# Design review: a minibinder for an ArnR1-like protein

The target is an ArnR1-like winged helix-turn-helix domain-containing protein from a Nitrososphaerota archaeon.

Target sequence: MTAVVVAKNLVGRGNRGYLEIIQTILSVCTEGVLKTHVMFKCNLNSSQVQQYLEYLVDRGLLEKERKAYSSKTSYLTSERGRRYMRAYKEVVEMLRDRKDVSFASPVL

Starting binder: SSEREEARFRMALARLQEMEDDLFDSILRERARIRSAPGMSEEERRRKKRRLEKLMREMDRVIAEEFRAYLALRRARS

This is the structural model for those sequences.
């Protein structure tokens, strides 16, 4: 399977890059949320979200939580994930010009 | 063998993650230089912004390959 085919399956039709999607997931998860909340906020289907969440947990950017009285898993952005997310947002703001931010993802 | 293929994907993933970490550090350093230079010329600022853009594009490319390697590793282990 080529990286191009995997990329299309993971980013969908919005022309969002991997960095934008990852940063959005990390932002959504700053207070611990369920998979379905991530699906809604990030406009991703269940399969896409599951693959991102598993990847980000394995990379140490998200942590799994199981709360008392619930069988459902929450996802919380780790300290490393917060540093990653904040650095990304600051770089995007530095690159923001009223015109010409030319990037693979639409909002960098 | 399947074990050799798994080891190859594991090594590829580790290398890609190291490249991502190096790119991230480079991005942070360039960000810091732009933030800490109030007297920077407009030409120099444009040059540093172009370098940041290139680093961000390369990081997105590396992450795409990380996903490929990550998914291949999961299949090899399943």
């Amino acid at each position: 399977m080529t990286a191009v085919v995997v990329a299309k399956n993971l980013v969908g039709r919005g022309n969002r890059g991997y960095l934008e999607i990852i940063q959005t997931i990390l932002s959504v998860c700053t207070e611990g949320v369920l998979k379905t909340h991530v699906m809604f906020k990030c406009n991703l289907n269940s399969s896409q979200v599951q693959q991102y969440l598993e990847y980000l947990v394995d990379r140490g950017l998200l942590e799994k939580e199981r709360k008392a009285y619930s069988s459902k898993t929450s996802y919380l952005t780790s300290e490393r994930g917060r540093r990653y997310m904040r650095a990304y947002k600051e770089v995007v703001e530095m690159l923001r010009d009223r015109k010409d931010v030319s990037f693979a993802s639409p909002v960098l | 063998s399947s074990e050799r293929e798994e080891a190859r994907f594991r090594m590829a993933l580790a290398r890609l993650q190291e490249m991502e970490d190096d790119l991230f550090d480079s991005i942070l350093r360039e960000r810091a230089r732009i933030r800490s230079a109030p007297g920077m010329s407009e030409e120099e600022r444009r040059r540093k912004k172009r370098r940041l853009e290139k680093l961000m594009r390369e990081m997105d490319r590396v992450i795409a390959e990380e996903f490929r390697a990550y998914l291949a590793l999961r299949r090899a282990r399943s």

Every structure and effect on binding here is a computational judgment from a prediction model, not a measurement.

## 1. Positions 53, 66 and 67

Once histidine is introduced in place of Glu53, and methionine in place of both Glu66 and Phe67, predicted binding weakens. Met66 loses the hydrogen bond to target Tyr55 and the salt bridge to target Arg59. Met67 stays among the target's tyrosines without an aromatic ring, while His53 still meets target Leu95. Either methionine could explain the decline.

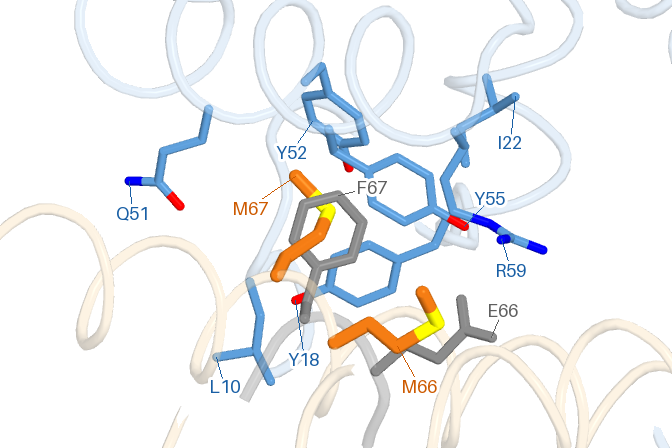
Methionines (orange) in place of Glu66 and Phe67 (gray), with target residues (blue) including Tyr18, Tyr55 and Arg59. Each close-up shows one of several predicted models, with close polar atoms joined by dashes; the description keeps to bonds found in a majority of the models.

## 2. Positions 20, 57 and 68

The starting binder receives tryptophan in place of Glu20 and valine in place of both Arg57 and Arg68. The predicted outcome is a decline. Trp20 lies against target Arg59 and Tyr84 but gives up the salt bridge to that arginine, a plausible cause. Position 57 has no stable contact either way, and Val68 touches target Ala3 and Val4.

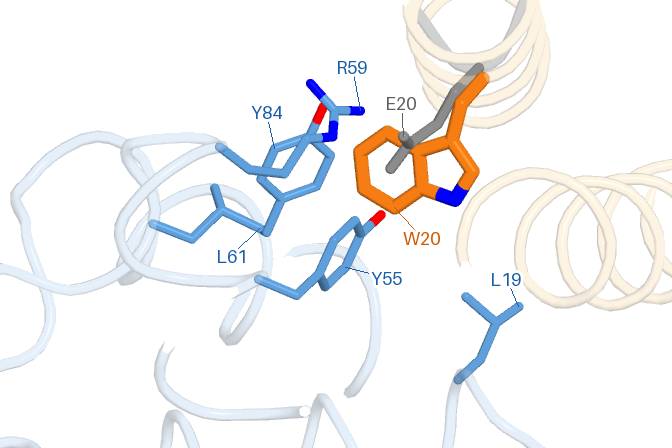
Tryptophan in place of Glu20, with target Arg59 and Tyr84.

## 3. Positions 63 and 68

A candidate with tyrosine in place of both Ile63 and Arg68 is built from the starting design. It is predicted to be the weaker binder. Tyr63 keeps target Tyr18 and Leu19 and adds Ile22, Tyr55 and Tyr84, while Tyr68 meets target Val6. These richer contacts do not explain the decline.

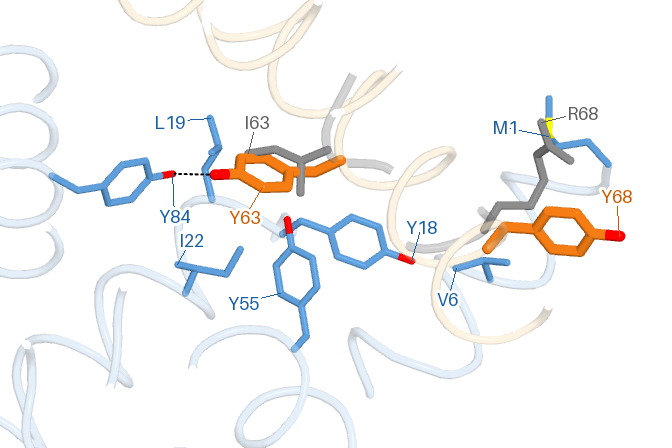
Tyrosines in place of Ile63 and Arg68, with target Val6, Tyr18, Leu19 and Tyr84.

## 4. Positions 60 and 70

Due to glutamate in place of Asp60 and phenylalanine in place of Tyr70, the modelled interaction is reinforced. The longer Glu60 keeps the hydrogen bonds to the backbone of target Tyr18 and Leu19 and also reaches Gly17. Phe70 gives up hydrogen bonding but rests against target Glu54, Tyr55 and Asp58, suggesting that the hydroxyl is dispensable. Neither substitution is tested alone, and both are carried forward.

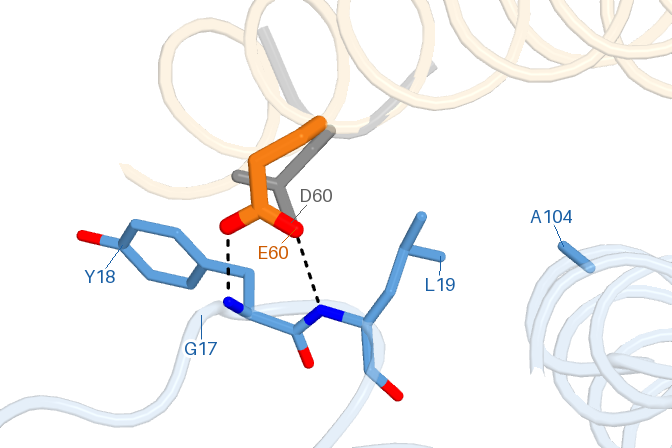
Glutamate in place of Asp60, with target Gly17, Tyr18 and Leu19.

## 5. Positions 60 and 71

With serine in place of Glu60 and tyrosine in place of Leu71, predicted affinity falls sharply relative to the best design so far. Ser60 only grazes target Tyr18 and Leu19, apparently too short to bond with their backbone. New hydrogen bonds from Tyr71 to target Gln51 and Glu54 do not rescue the candidate.

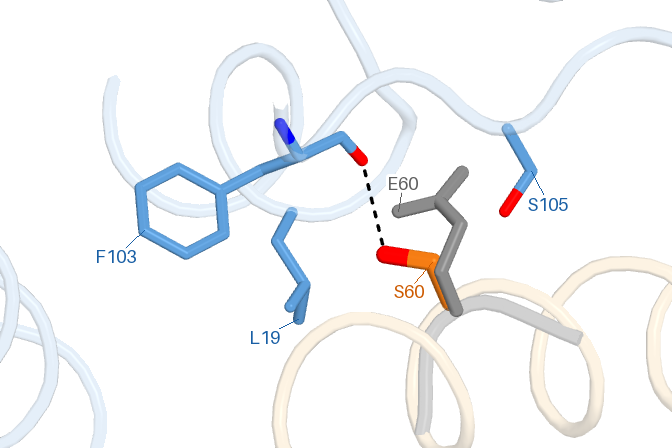
Serine in place of Glu60, with target Leu19 and the old binder overlaid on the new pose.

## 6. Positions 24 and 60

All told, the candidate with tyrosine in place of Phe24 and arginine in place of Glu60 is expected to bind about as well, and is not kept. Tyr24 retains target Tyr84 but loses Ala87. Arg60 touches target Leu19 without the backbone hydrogen bonds. The contacts do not explain why these losses are tolerated.

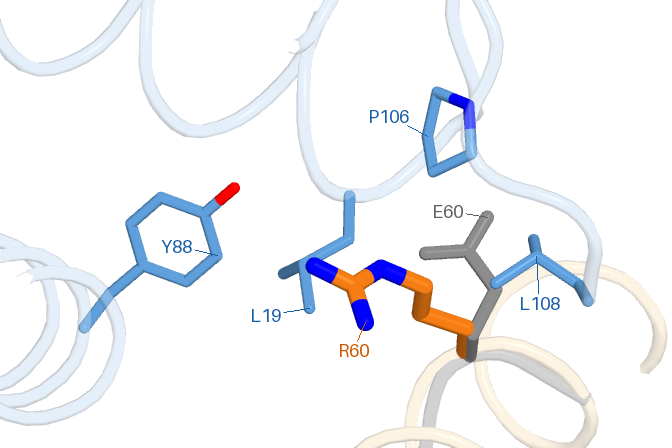
Arginine in place of Glu60, with target Leu19 and Tyr88 and the old binder overlaid on the new pose.

## 7. Positions 24, 53 and 74

Once isoleucine is introduced in place of Phe24, lysine in place of Glu53 and tyrosine in place of Arg74, computed binding weakens. Ile24 loses target Ala87, and Tyr74 touches target Glu54 without the former salt bridge. Either loss may matter, whereas Lys53 preserves the contact with target Leu95.

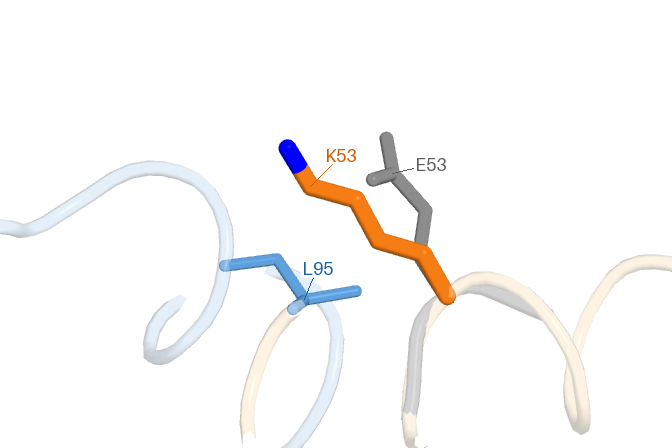
Lysine in place of Glu53, with target Leu95.

## 8. Positions 20 and 71

The binder receives tryptophan in place of Glu20 and glutamine in place of Leu71. The predicted outcome is a decline. Gln71 still meets target Gln51, but Trp20 forfeits the salt bridge to target Arg59 and a hydrogen bond to target Tyr84. Both Trp20 candidates fare worse, suggesting that an acid suits this position better.

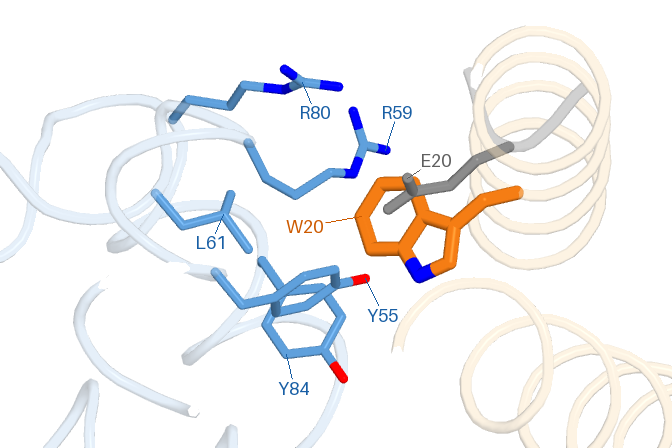
Tryptophan in place of Glu20, with target Arg59, Arg80 and Tyr84.

## 9. Positions 60, 66 and 67

A candidate with glutamine in place of Glu60, valine in place of Glu66 and leucine in place of Phe67 is built from the best design so far. It is predicted to be a far weaker binder. The original residues engage target Tyr18, Leu19, Tyr55 and Arg59, among others. No reliable arrangement emerges for the new complex, perhaps because several anchors change together.

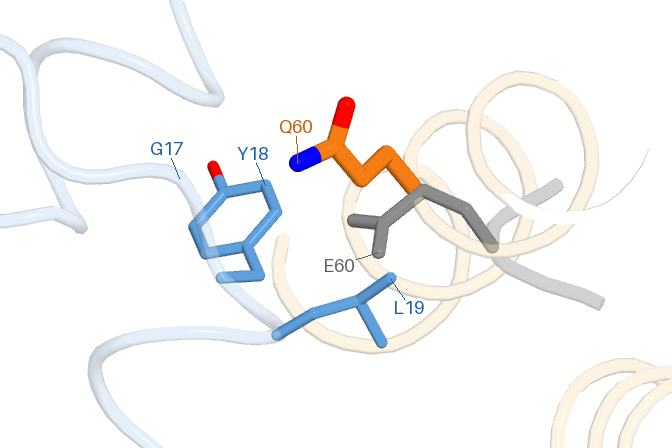
Glutamine in place of Glu60, with target Gly17, Tyr18 and Leu19.

## 10. Positions 21, 52 and 66

Due to glutamate in place of Asp21, isoleucine in place of Leu52 and serine in place of Glu66, the modelled interaction is undermined. Glu21 still pairs with target Arg80 and Ser66 still bonds to target Tyr55, but both positions lose their salt bridges to target Arg59. Ile52 loses target Val91, which may add to the cost.

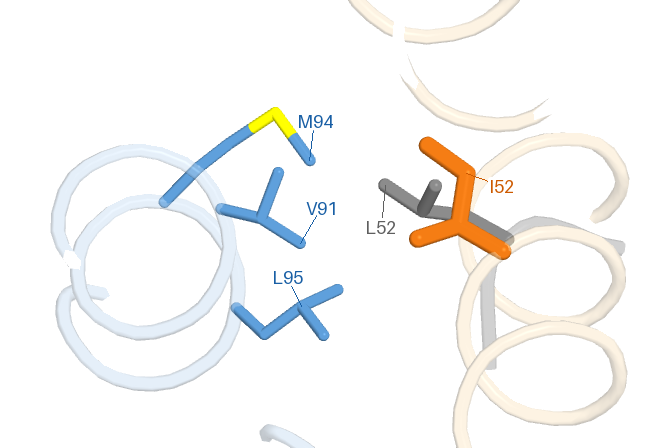
Isoleucine in place of Leu52, with target Val91, Met94 and Leu95 and the old binder overlaid on the new pose.

## 11. Positions 21, 27 and 35

With methionine in place of Asp21, lysine in place of Ile27 and isoleucine in place of Arg35, predicted affinity falls steeply. Met21 cannot form salt bridges with target Arg59 and Arg80, Ile35 loses target Glu90 and Met94, and Lys27 finds no lasting partner. The binder shifts, suggesting that the lost charge pairs help position its first helix.

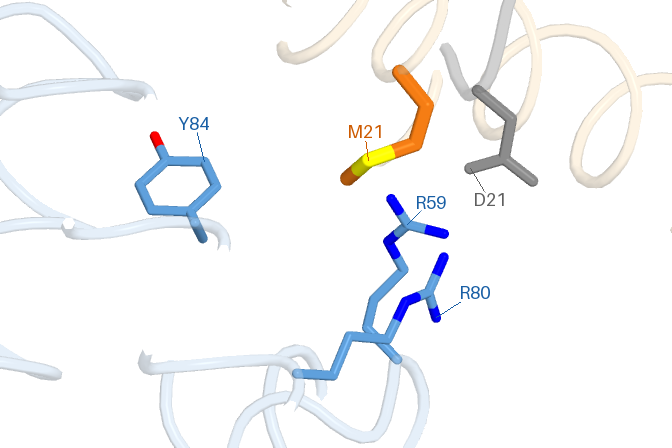
Methionine in place of Asp21, with target Arg59, Arg80 and Tyr84.

## 12. Positions 60 and 64

All told, the candidate with arginine in place of Glu60 and glycine in place of Ala64 is expected to bind much more weakly. Arg60 again lacks the backbone hydrogen bonds, and Gly64 scarcely reaches target Tyr18. Since Arg60 is tolerated in candidate 6, glycine may be the liability, alone or in combination: it removes a methyl group and tends to loosen helices.

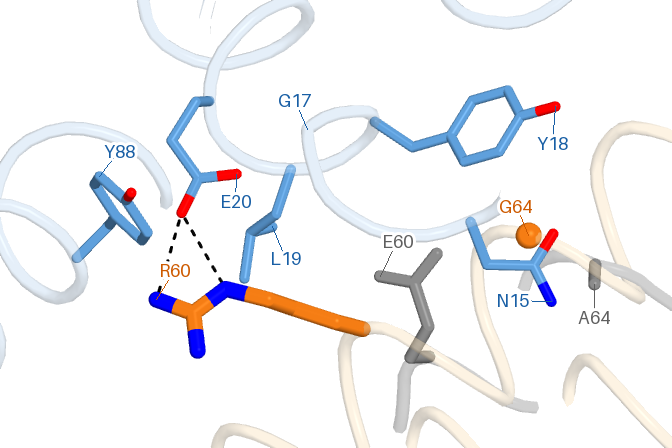
Arginine in place of Glu60 and glycine in place of Ala64, with target Gly17, Tyr18 and Leu19.

## 13. Positions 6, 63 and 68

Once isoleucine is introduced in place of Glu6, threonine in place of Ile63 and asparagine in place of Arg68, predicted binding tightens. Ile6 makes no stable contact, Thr63 keeps target Leu19 but releases Tyr18, and Asn68 merely brushes that tyrosine. Binder Met56 and Arg57 now meet target Leu10, and Glu60 meets target Val11. That packing may explain the gain, though no single substitution can be credited. All three are carried forward.

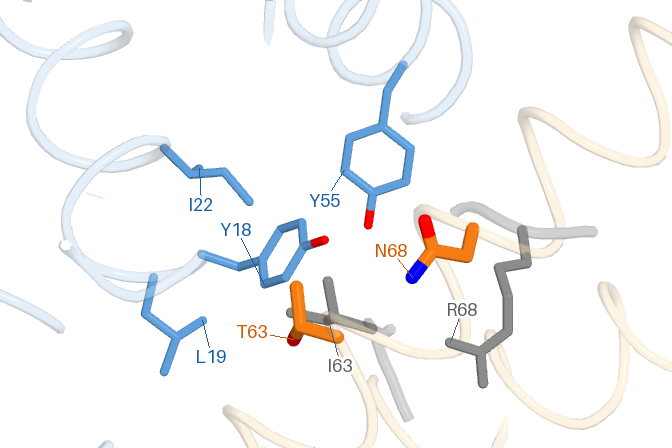
Threonine in place of Ile63 and asparagine in place of Arg68, with target Tyr18 and Leu19.

## 14. Positions 56 and 70

The binder receives isoleucine in place of Met56 and leucine in place of Phe70. The predicted outcome is a decline. Ile56 loses target Tyr88, while Leu70 keeps target Tyr55 but loses Glu54 and Asp58. Both remain hydrophobic, so reach and shape probably matter.

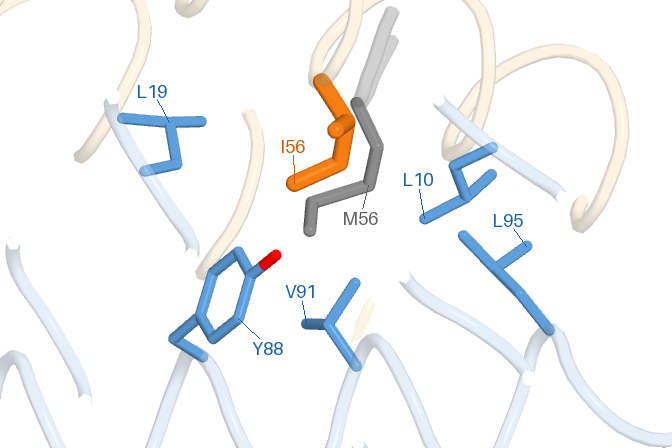
Isoleucine in place of Met56, with target Leu10, Tyr88 and Val91.

## 15. Positions 31, 71 and 74

A candidate with leucine in place of Arg31, isoleucine in place of Leu71 and lysine in place of Arg74 is built from the best design so far. It is predicted to be neither stronger nor weaker, and is set aside. Leu31 trades a salt bridge with target Glu90 for added packing against target Ala87. Ile71 keeps target Gln51, and Lys74 preserves the charge pair with target Glu54.

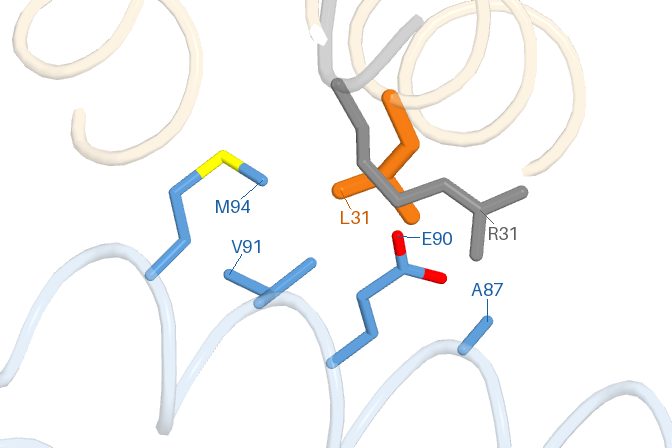
Leucine in place of Arg31, with target Ala87, Glu90, Val91 and Met94.

## 16. Positions 25 and 31

With glutamate in place of Asp25 and leucine in place of Arg31, the modelled interaction is essentially undisturbed, and neither is kept. Position 25 has no stable contact either way. Leu31, like arginine, lies against target Glu90, Val91 and Met94, so packing may suffice here.

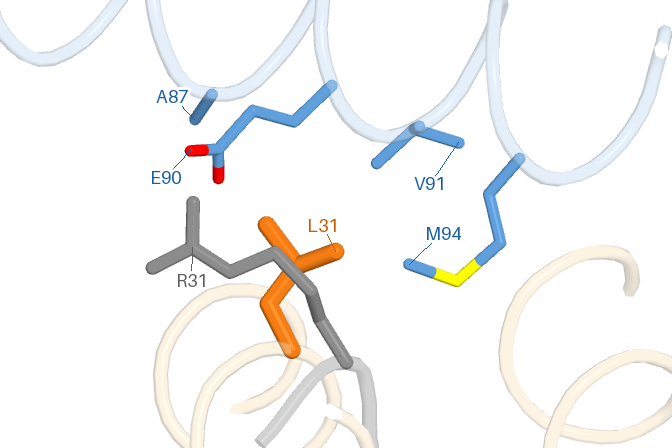
Leucine in place of Arg31, with target Glu90, Val91 and Met94.

## 17. Positions 42, 60 and 67

With glutamine in place of Glu42, aspartate in place of Glu60 and methionine in place of Phe67, predicted affinity falls. Gln42 loses only a glancing contact with target Lys99. Asp60 keeps the backbone hydrogen bonds but loses target Val11, and Met67 loses target Gln51. The shorter acid or the missing ring could be responsible.

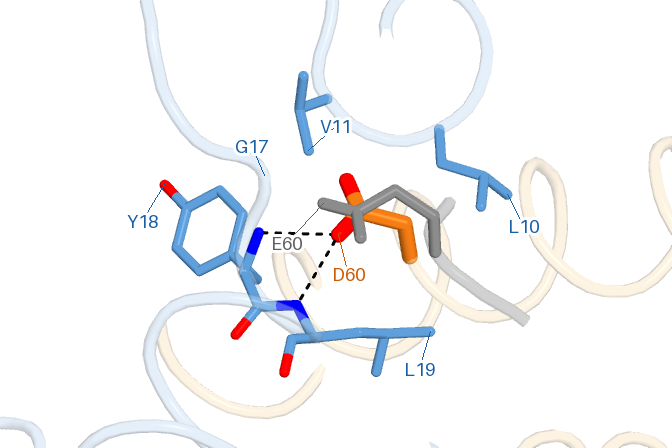
Aspartate in place of Glu60, with target Val11, Gly17, Tyr18 and Leu19.

## 18. Positions 31 and 71

All told, the candidate with leucine in place of Arg31 and valine in place of Leu71 is expected to bind much the same, and is not kept. Leu31 again swaps its salt bridge for packing, and the smaller Val71 still reaches target Gln51.

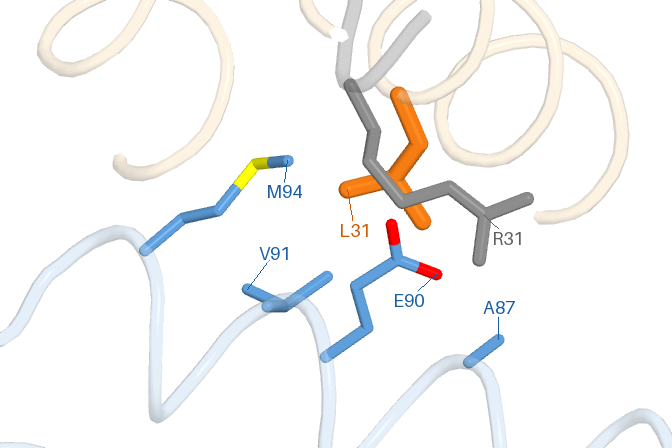
Leucine in place of Arg31, with target Ala87, Glu90, Val91 and Met94.

## What the predictions favor

Candidate 13 is the best overall, with a confidently modelled interface and far better predicted binding than the start. It carries Ile6, Glu60, Thr63, Asn68 and Phe70.

Final binder: SSEREIARFRMALARLQEMEDDLFDSILRERARIRSAPGMSEEERRRKKRRLEKLMREMERVTAEEFNAFLALRRARS

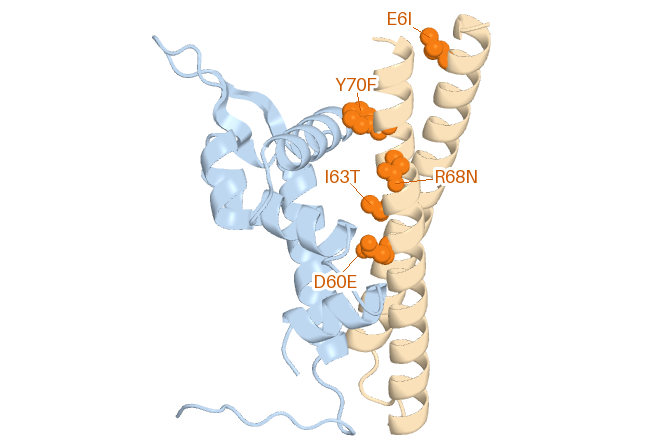
The final complex, with the target pale blue, the binder pale orange and side chains that differ from the start as orange spheres.

Because substitutions come in groups, preferences at single positions are inferences. The predictions favor acids at binder positions 20, 21 and 66 around target Arg59, and bases at 35 and 74 facing target Glu90 and Glu54. Glutamate at 60 suits the backbone of target Tyr18 and Leu19, although arginine is tolerated in one combination.

For packing, they favor phenylalanines at binder positions 67 and 70 beside target Tyr55, Phe24 on target Tyr84, Leu52 and Met56 on target Val91, and compact Thr63 and Ala64 against target Leu19 and Tyr18. Binder position 31 accepts leucine, and 71 accepts isoleucine or valine.

They disfavor removing the acids around target Arg59, along with binder designs carrying tryptophan at 20, serine at 60, tyrosine at 63, glycine at 64, or nonaromatic replacements at 67 and 70.